The target is a bacterial nucleotidyltransferase domain-containing protein.

Target sequence: MKRIEDIDTGLKPQVIAAIRGVLLEYPEIESAILYGSRATGQWRRASDIDLTLTGKSLTYARLCEIDYELDELLLPWKIDLSILHQIKNPELVRRIEIDGVLLYEAHTKDETVTPSVSGNTS

Starting antibody Fv, with heavy (HC) and light (LC) chains each numbered sequentially: VH: EVQLVESGGGLVQPKGSLKLSCAASGFTFSDYRMNWVRQAPGKGLEWVARIRRKRKSYVTYYADSVKDRFTISRDDSQSMLYLQMNNLKTEDTAMYYCVRIGFEYWGQGTSVTVSS VL: DIQMTQSPASLSASVGETVTITCRASGNIGVNLAWFQQKQGKSPQLLVYNAGTLADGVPSRFSGSGSGTQYSLKINSLQPEDFGSYYCQHERSKSVTFGGGTKLEIK

Modelled complex:
Amino acid sequence: MKRIEDIDTGLKPQVIAAIRGVLLEYPEIESAILYGSRATGQWRRASDIDLTLTGKSLTYARLCEIDYELDELLLPWKIDLSILHQIKNPELVRRIEIDGVLLYEAHTKDETVTPSVSGNTS
Amino acid sequence: EVQLVESGGGLVQPKGSLKLSCAASGFTFSDYRMNWVRQAPGKGLEWVARIRRKRKSYVTYYADSVKDRFTISRDDSQSMLYLQMNNLKTEDTAMYYCVRIGFEYWGQGTSVTVSS
Amino acid sequence: DIQMTQSPASLSASVGETVTITCRASGNIGVNLAWFQQKQGKSPQLLVYNAGTLADGVPSRFSGSGSGTQYSLKINSLQPEDFGSYYCQHERSKSVTFGGGTKLEIK
């Protein structure tokens, strides 16, 4: 799958970083895939940000929380958020598979900022 | 299994106060924003208040009808949601429900009657 | 704030009939609309979220549709357990709004 850095999505690096900052708070997210016109290069300035999340532990309640935190970024574009395995439209699923661009991917090992367990002094 | 159990309802006089509680179990309570919703007898559903997670500084939101009279709060260490209701009015008479974000899980409700 | 106008306020129908309940938003809410069923004396139960996605365990005779400002809940082939009250709902980060409700009664 293509990575966001390789595609002209019309989104500035600060916008992508802000979105990633929200997603980082949710360990059940495995990846976030950009699709639609911004993924194919056919975007206009007012185009929506079409984003689908992967992760078998994602639930509707967590999607609601993520969606509202993305909305609170106050970006000028609407973010259309979904969970990939809950999309029922097979045409849409196929387009995501073909045209999708990886915006976010969780690290398999994220201990870099976690306090050491062996340091149980404070 | 997710469970939400409300308590603390009862009969109270106008201008009185009451504190509702909701005990949560079956999920990581601190990861979810929480709501109170009420339903007056024979009437529809009315959202009352919402509280965000600790990570978002426990920011709260209120319906205009209860603003400055009700205070939503939470204790994440005990998995408890609260609603402090002050200066109660007869219009506050309702069944009060504890509800998690996404609105999939509701408590059974606790009844509040405000009557002289 | 977004207001939700639900119609009809009450509806009588027979078992086996198909009914449609509608909800109108005062502004564009996209697909951010849910439907709830409430049986007498019980807590509300989520039926549909994101306008058209059925909640777990909800029979396929229920369907939701719409986007923007106009939404519908359709119940095909009514069963005795489907009678009760129905509410549409829009949830935002700062507030939640319910429709006025529709009471579905057996004819």

All structures and binding effects described here are computed predictions, not experimental measurements.

LC serine 93 to lysine, in CDR-L3, has this predicted consequence for complex formation: a loss. The serine rests against target Tyr68 and Glu72, whereas the lysine variant cannot be placed reliably on the target. A positive charge might seem suited to the glutamate, but the long side chain may not fit here.

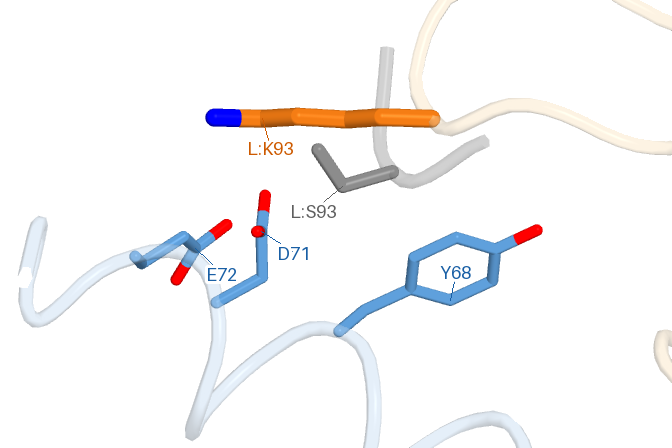
LC serine 93 to lysine, with the old side chain in gray, the new one in orange and target Tyr68, Asp71 and Glu72 in blue. These views use one predicted model apiece and draw its polar contacts as dashes; the discussion ignores those that don't recur across predictions.

With HC glycine 102 to alanine, the modelled complex seems more loosely bound. This CDR-H3 glycine only grazes target Tyr60 and Cys64, yet adding a methyl group leaves the binding pose uncertain. Space may be tight, or the loop may need glycine's backbone freedom.

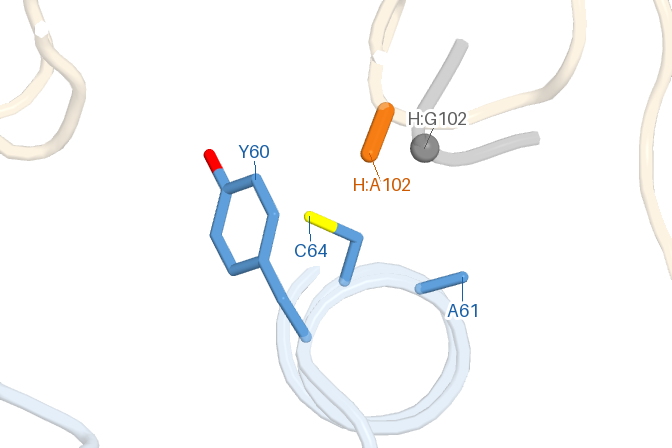
HC glycine 102 to alanine, beside target Tyr60, Ala61 and Cys64.

The variant HC isoleucine 101 to aspartate is predicted to be strongly affinity-lowering. The CDR-H3 isoleucine lies against Cys64, Glu65 and Tyr68 on a target helix, while aspartate yields no dependable pose. The substitution probably both removes hydrophobic packing and sets a negative charge beside Glu65.

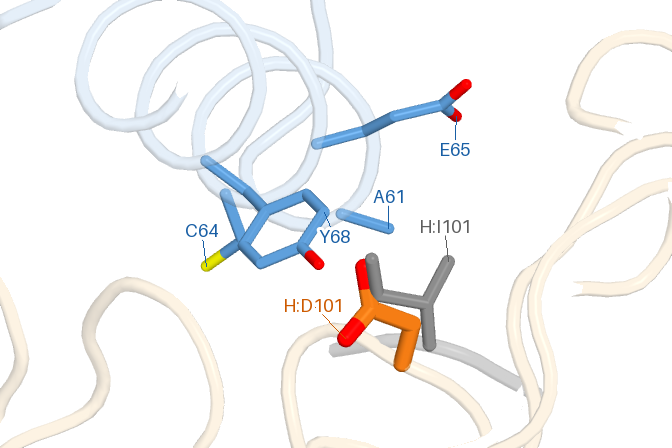
HC isoleucine 101 to aspartate, with target Ala61, Cys64, Glu65 and Tyr68.

It would seem that HC tyrosine 32 to lysine leaves predicted affinity much lower. The CDR-H1 tyrosine leans on target Ala61 and Arg62, and with lysine the model finds no convincing arrangement. Repulsion from Arg62 is a plausible cause.

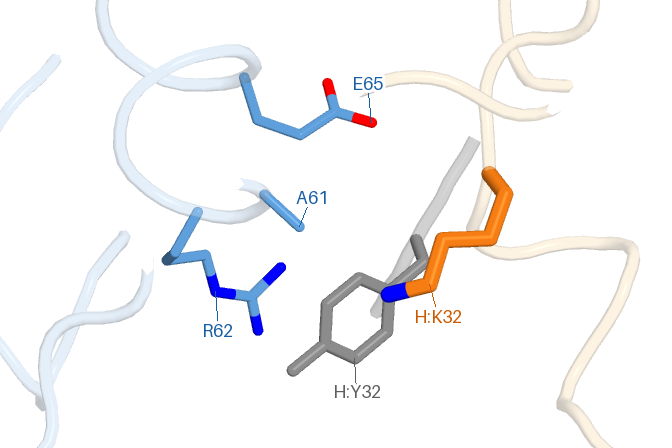
HC tyrosine 32 to lysine, near target Ala61, Arg62 and Glu65.

For HC arginine 55 to lysine, in CDR-H2, the computed effect on complex formation is essentially nil. Arginine touches target Glu25 and forms a salt bridge with it, while lysine holds no lasting contact. That bridge therefore appears to add little. The starting design remains the parent sequence.

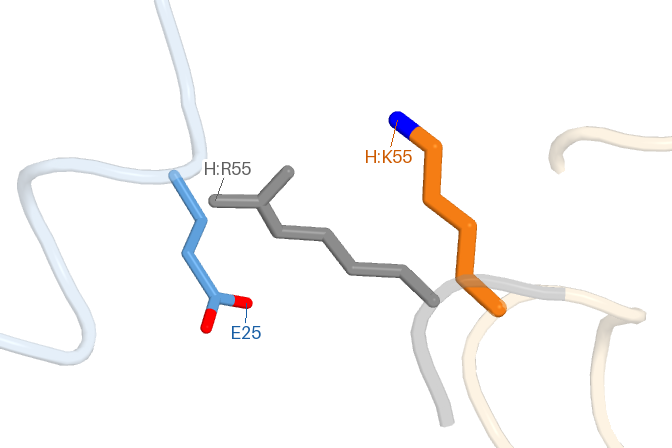
HC arginine 55 to lysine, opposite target Glu25.

With HC glutamate 104 to glutamine, the complex is predicted to be more loosely bound. The CDR-H3 glutamate only skims target Tyr60 and Ala61, but its neutral counterpart leaves the pose in doubt. Such faint contacts do not explain the loss.

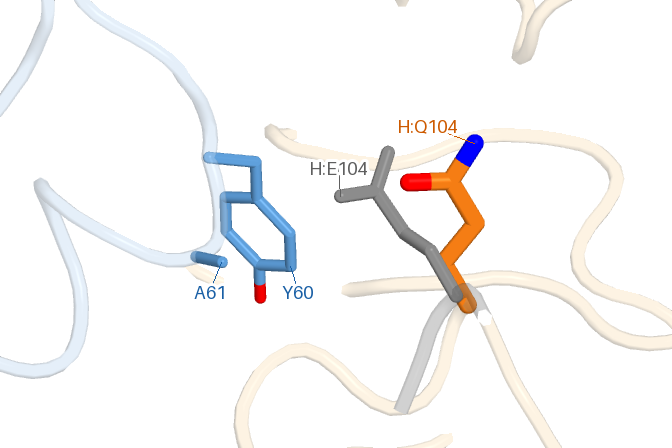
HC glutamate 104 to glutamine, near target Tyr60 and Ala61.

The model marks LC glutamate 91 to aspartate, in CDR-L3, as affinity-enhancing. Both side chains meet the ring of target Tyr68 and hydrogen-bond to that residue. The differences lie nearby: HC Arg50 gains its own hydrogen bond to Tyr68, and LC Arg92 comes against target Asp71. Shortening the acid by one carbon may let its neighbours settle closer. This variant becomes the parent sequence.

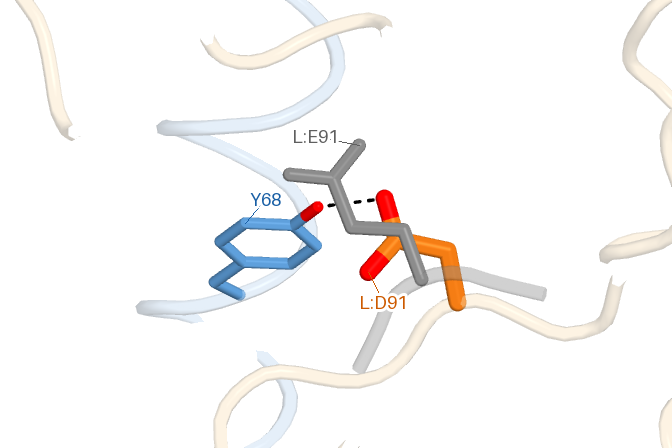
LC glutamate 91 to aspartate, beside target Tyr68.

LC valine 31 to isoleucine would seem to leave predicted affinity higher. In CDR-L1, valine hardly reaches Asp80 on a target strand, whereas isoleucine sits against it and hydrogen-bonds to it through the backbone. Elsewhere, LC Asn28 gains a hydrogen bond to target Asp48, LC Ser93 a backbone hydrogen bond to Asp71, and LC Tyr49 packing against Gln86, although LC Arg92 loses its packing against Asp71. The extra carbon may help seat the light chain as a whole. Isoleucine joins the parent sequence.

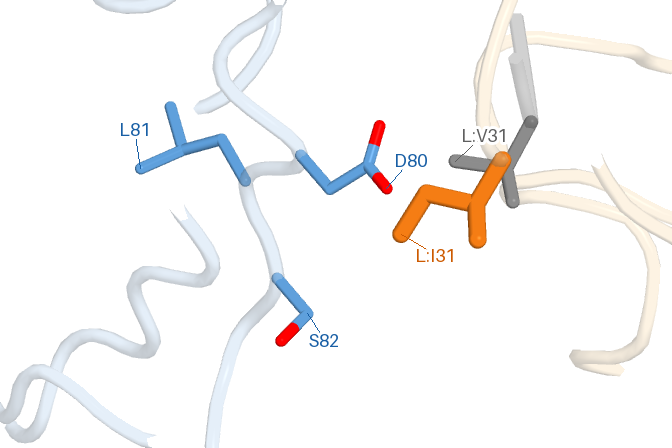
LC valine 31 to isoleucine, with target Asp80, Leu81 and Ser82.

LC isoleucine 31 to leucine has this computed consequence for complex formation: a loss. Leucine gives up the firm Asp80 contacts and merely brushes target Asp80, Leu81 and Ser82, while LC Asn50 loses a hydrogen bond to the Leu81 backbone. Because the two side chains are isomers, shape probably matters more here than hydrophobicity. Isoleucine stays.

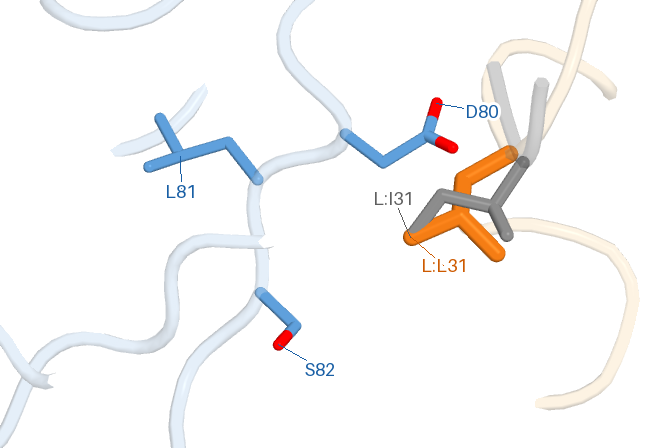
LC isoleucine 31 to leucine, facing target Asp80, Leu81 and Ser82.

With HC arginine 33 to serine, the modelled complex seems more tightly bound. The CDR-H1 arginine lies along target Glu65 and Tyr68 and forms a salt bridge with Glu65. Serine instead hydrogen-bonds to Glu65 through both side chain and backbone. HC Arg52 now bridges to Glu65 and meets Tyr68, and HC Arg53 gains packing against target Tyr26. The smaller residue apparently makes room for a neighbour to supply the charge. Serine enters the parent sequence.

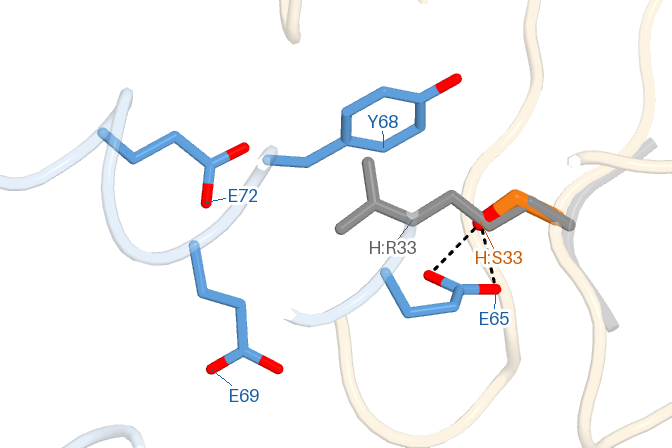
HC arginine 33 to serine, with target Glu65, Tyr68, Glu69 and Glu72.

The variant HC arginine 55 to glutamine is predicted to be affinity-preserving. In this parent sequence, arginine forms salt bridges with target Glu25 and Glu69 and a hydrogen bond with Tyr26, while glutamine scarcely reaches Glu25. A new hydrogen bond from HC Tyr61 to target Glu72 may compensate, but the earlier lysine result also suggests that these arginine contacts are dispensable. The substitution is not carried forward.

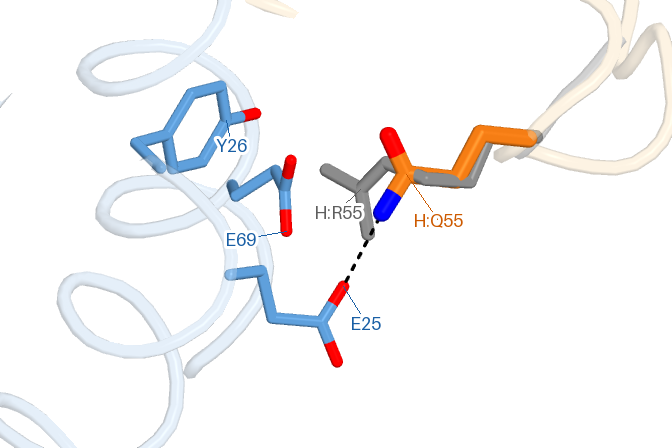
HC arginine 55 to glutamine, near target Glu25, Tyr26 and Glu69.

It would seem that HC tyrosine 32 to glutamine leaves computed affinity about where it was. Tyrosine now rests only on target Ala61, and glutamine makes glancing contact with Ala61 and Glu65. The bond from HC Tyr61 to Glu72 appears again. The ring thus seems optional, which points to charge as the trouble with lysine, although that variant had a different parent sequence. Tyrosine is kept.

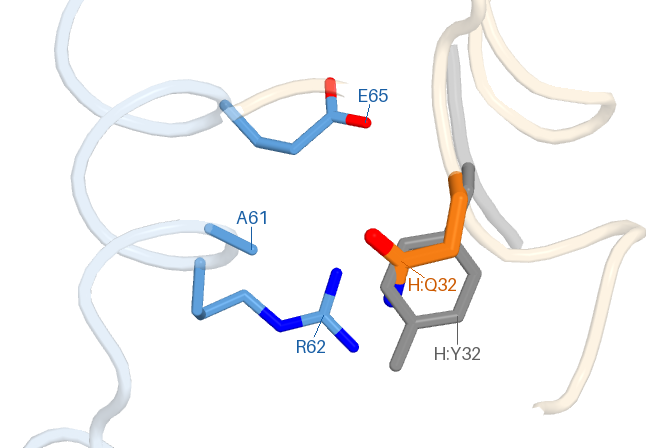
HC tyrosine 32 to glutamine, beside target Ala61, Arg62 and Glu65.

For HC glycine 102 to phenylalanine, the predicted consequence for complex formation is a loss. The ring presses against target Tyr60, Ala61 and Cys64, which glycine only approaches, but LC Tyr49 loses its packing against target Gln86. Taken with the alanine result, this suggests that a side chain here disturbs the fit even when it adds contacts. Glycine stays.

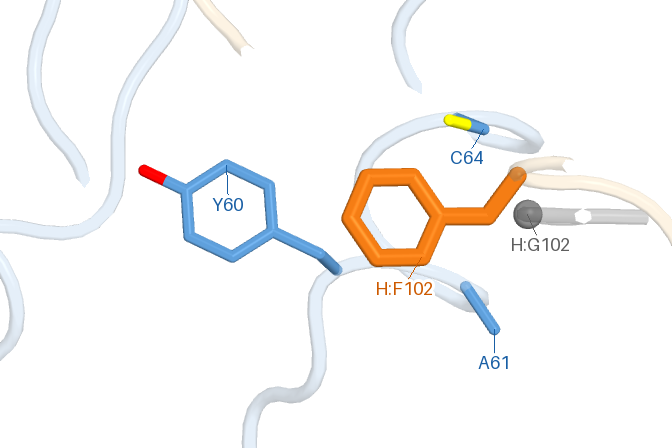
HC glycine 102 to phenylalanine, with target Tyr60, Ala61 and Cys64.

With LC tyrosine 49 to leucine, the modelled complex seems about as tightly bound. This framework tyrosine touches target Tyr60 and Gln86 and hydrogen-bonds to the latter. Leucine keeps only the Tyr60 contact, so hydrophobic cover of that ring may be what counts. The parent sequence is unchanged.

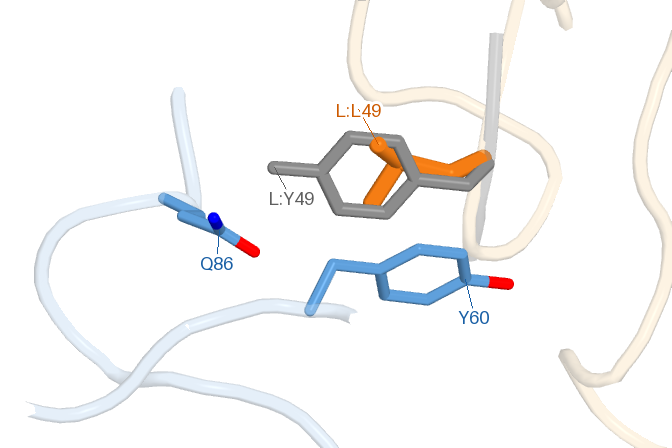
LC tyrosine 49 to leucine, near target Tyr60 and Gln86.

The model classes LC isoleucine 31 to asparagine as affinity-preserving. Asparagine still lies against target Asp80 but trades the backbone hydrogen bond there for a bond to the Leu81 backbone, so polar pairing with the strand can apparently stand in for isoleucine's fit. The bond from HC Tyr61 to Glu72 recurs, suggesting that it is not specific to any one substitution. Isoleucine is retained.

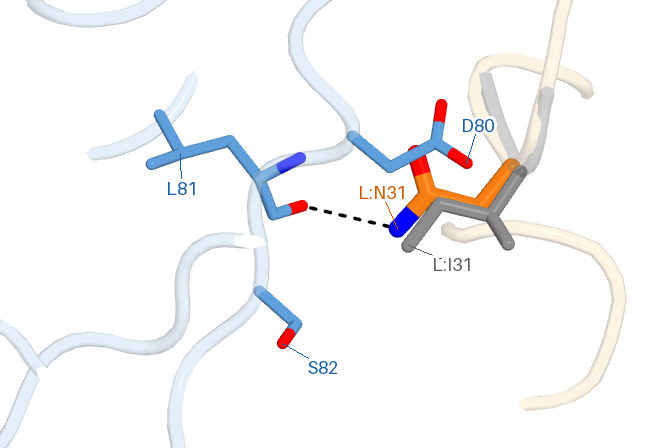
LC isoleucine 31 to asparagine, with target Asp80, Leu81 and Ser82.

The best design combines LC glutamate 91 to aspartate, LC valine 31 to isoleucine and HC arginine 33 to serine. Its interface is modelled with confidence, and it is predicted to bind far better than the starting design.

Final sequence: VH: EVQLVESGGGLVQPKGSLKLSCAASGFTFSDYSMNWVRQAPGKGLEWVARIRRKRKSYVTYYADSVKDRFTISRDDSQSMLYLQMNNLKTEDTAMYYCVRIGFEYWGQGTSVTVSS VL: DIQMTQSPASLSASVGETVTITCRASGNIGINLAWFQQKQGKSPQLLVYNAGTLADGVPSRFSGSGSGTQYSLKINSLQPEDFGSYYCQHDRSKSVTFGGGTKLEIK

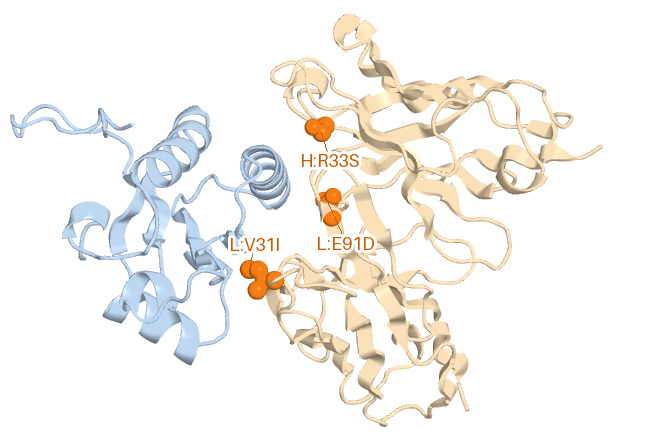
The whole final complex, with the target in pale blue, the binder in pale orange and side chains that differ from the start as orange spheres.

The predictions favor a binder centered on the target helix spanning Tyr60 to Glu72. Hydrophobic HC Ile101 covers Cys64, Glu65 and Tyr68, and the short acid LC Asp91 joins HC Arg50 in hydrogen-bonding to Tyr68. Basic HC Arg52, Arg53 and Lys56 meet the acidic patch of Glu65, Glu69 and Glu72, with small, polar serine preferred to another arginine at HC 33. At the target strand around Asp80, LC 31 does best with isoleucine or asparagine. HC 55 tolerates lysine or glutamine, HC 32 glutamine and LC 49 leucine, all without a predicted gain.

The models argue against an acid at HC 101, lysine at HC 32 or LC 93, leucine at LC 31 and glutamine in place of HC Glu104. They also favor keeping HC Gly102, where both a small and a large side chain fare worse. Throughout, they reward side chains that let their neighbours engage the target more than side chains that simply add bulk or charge.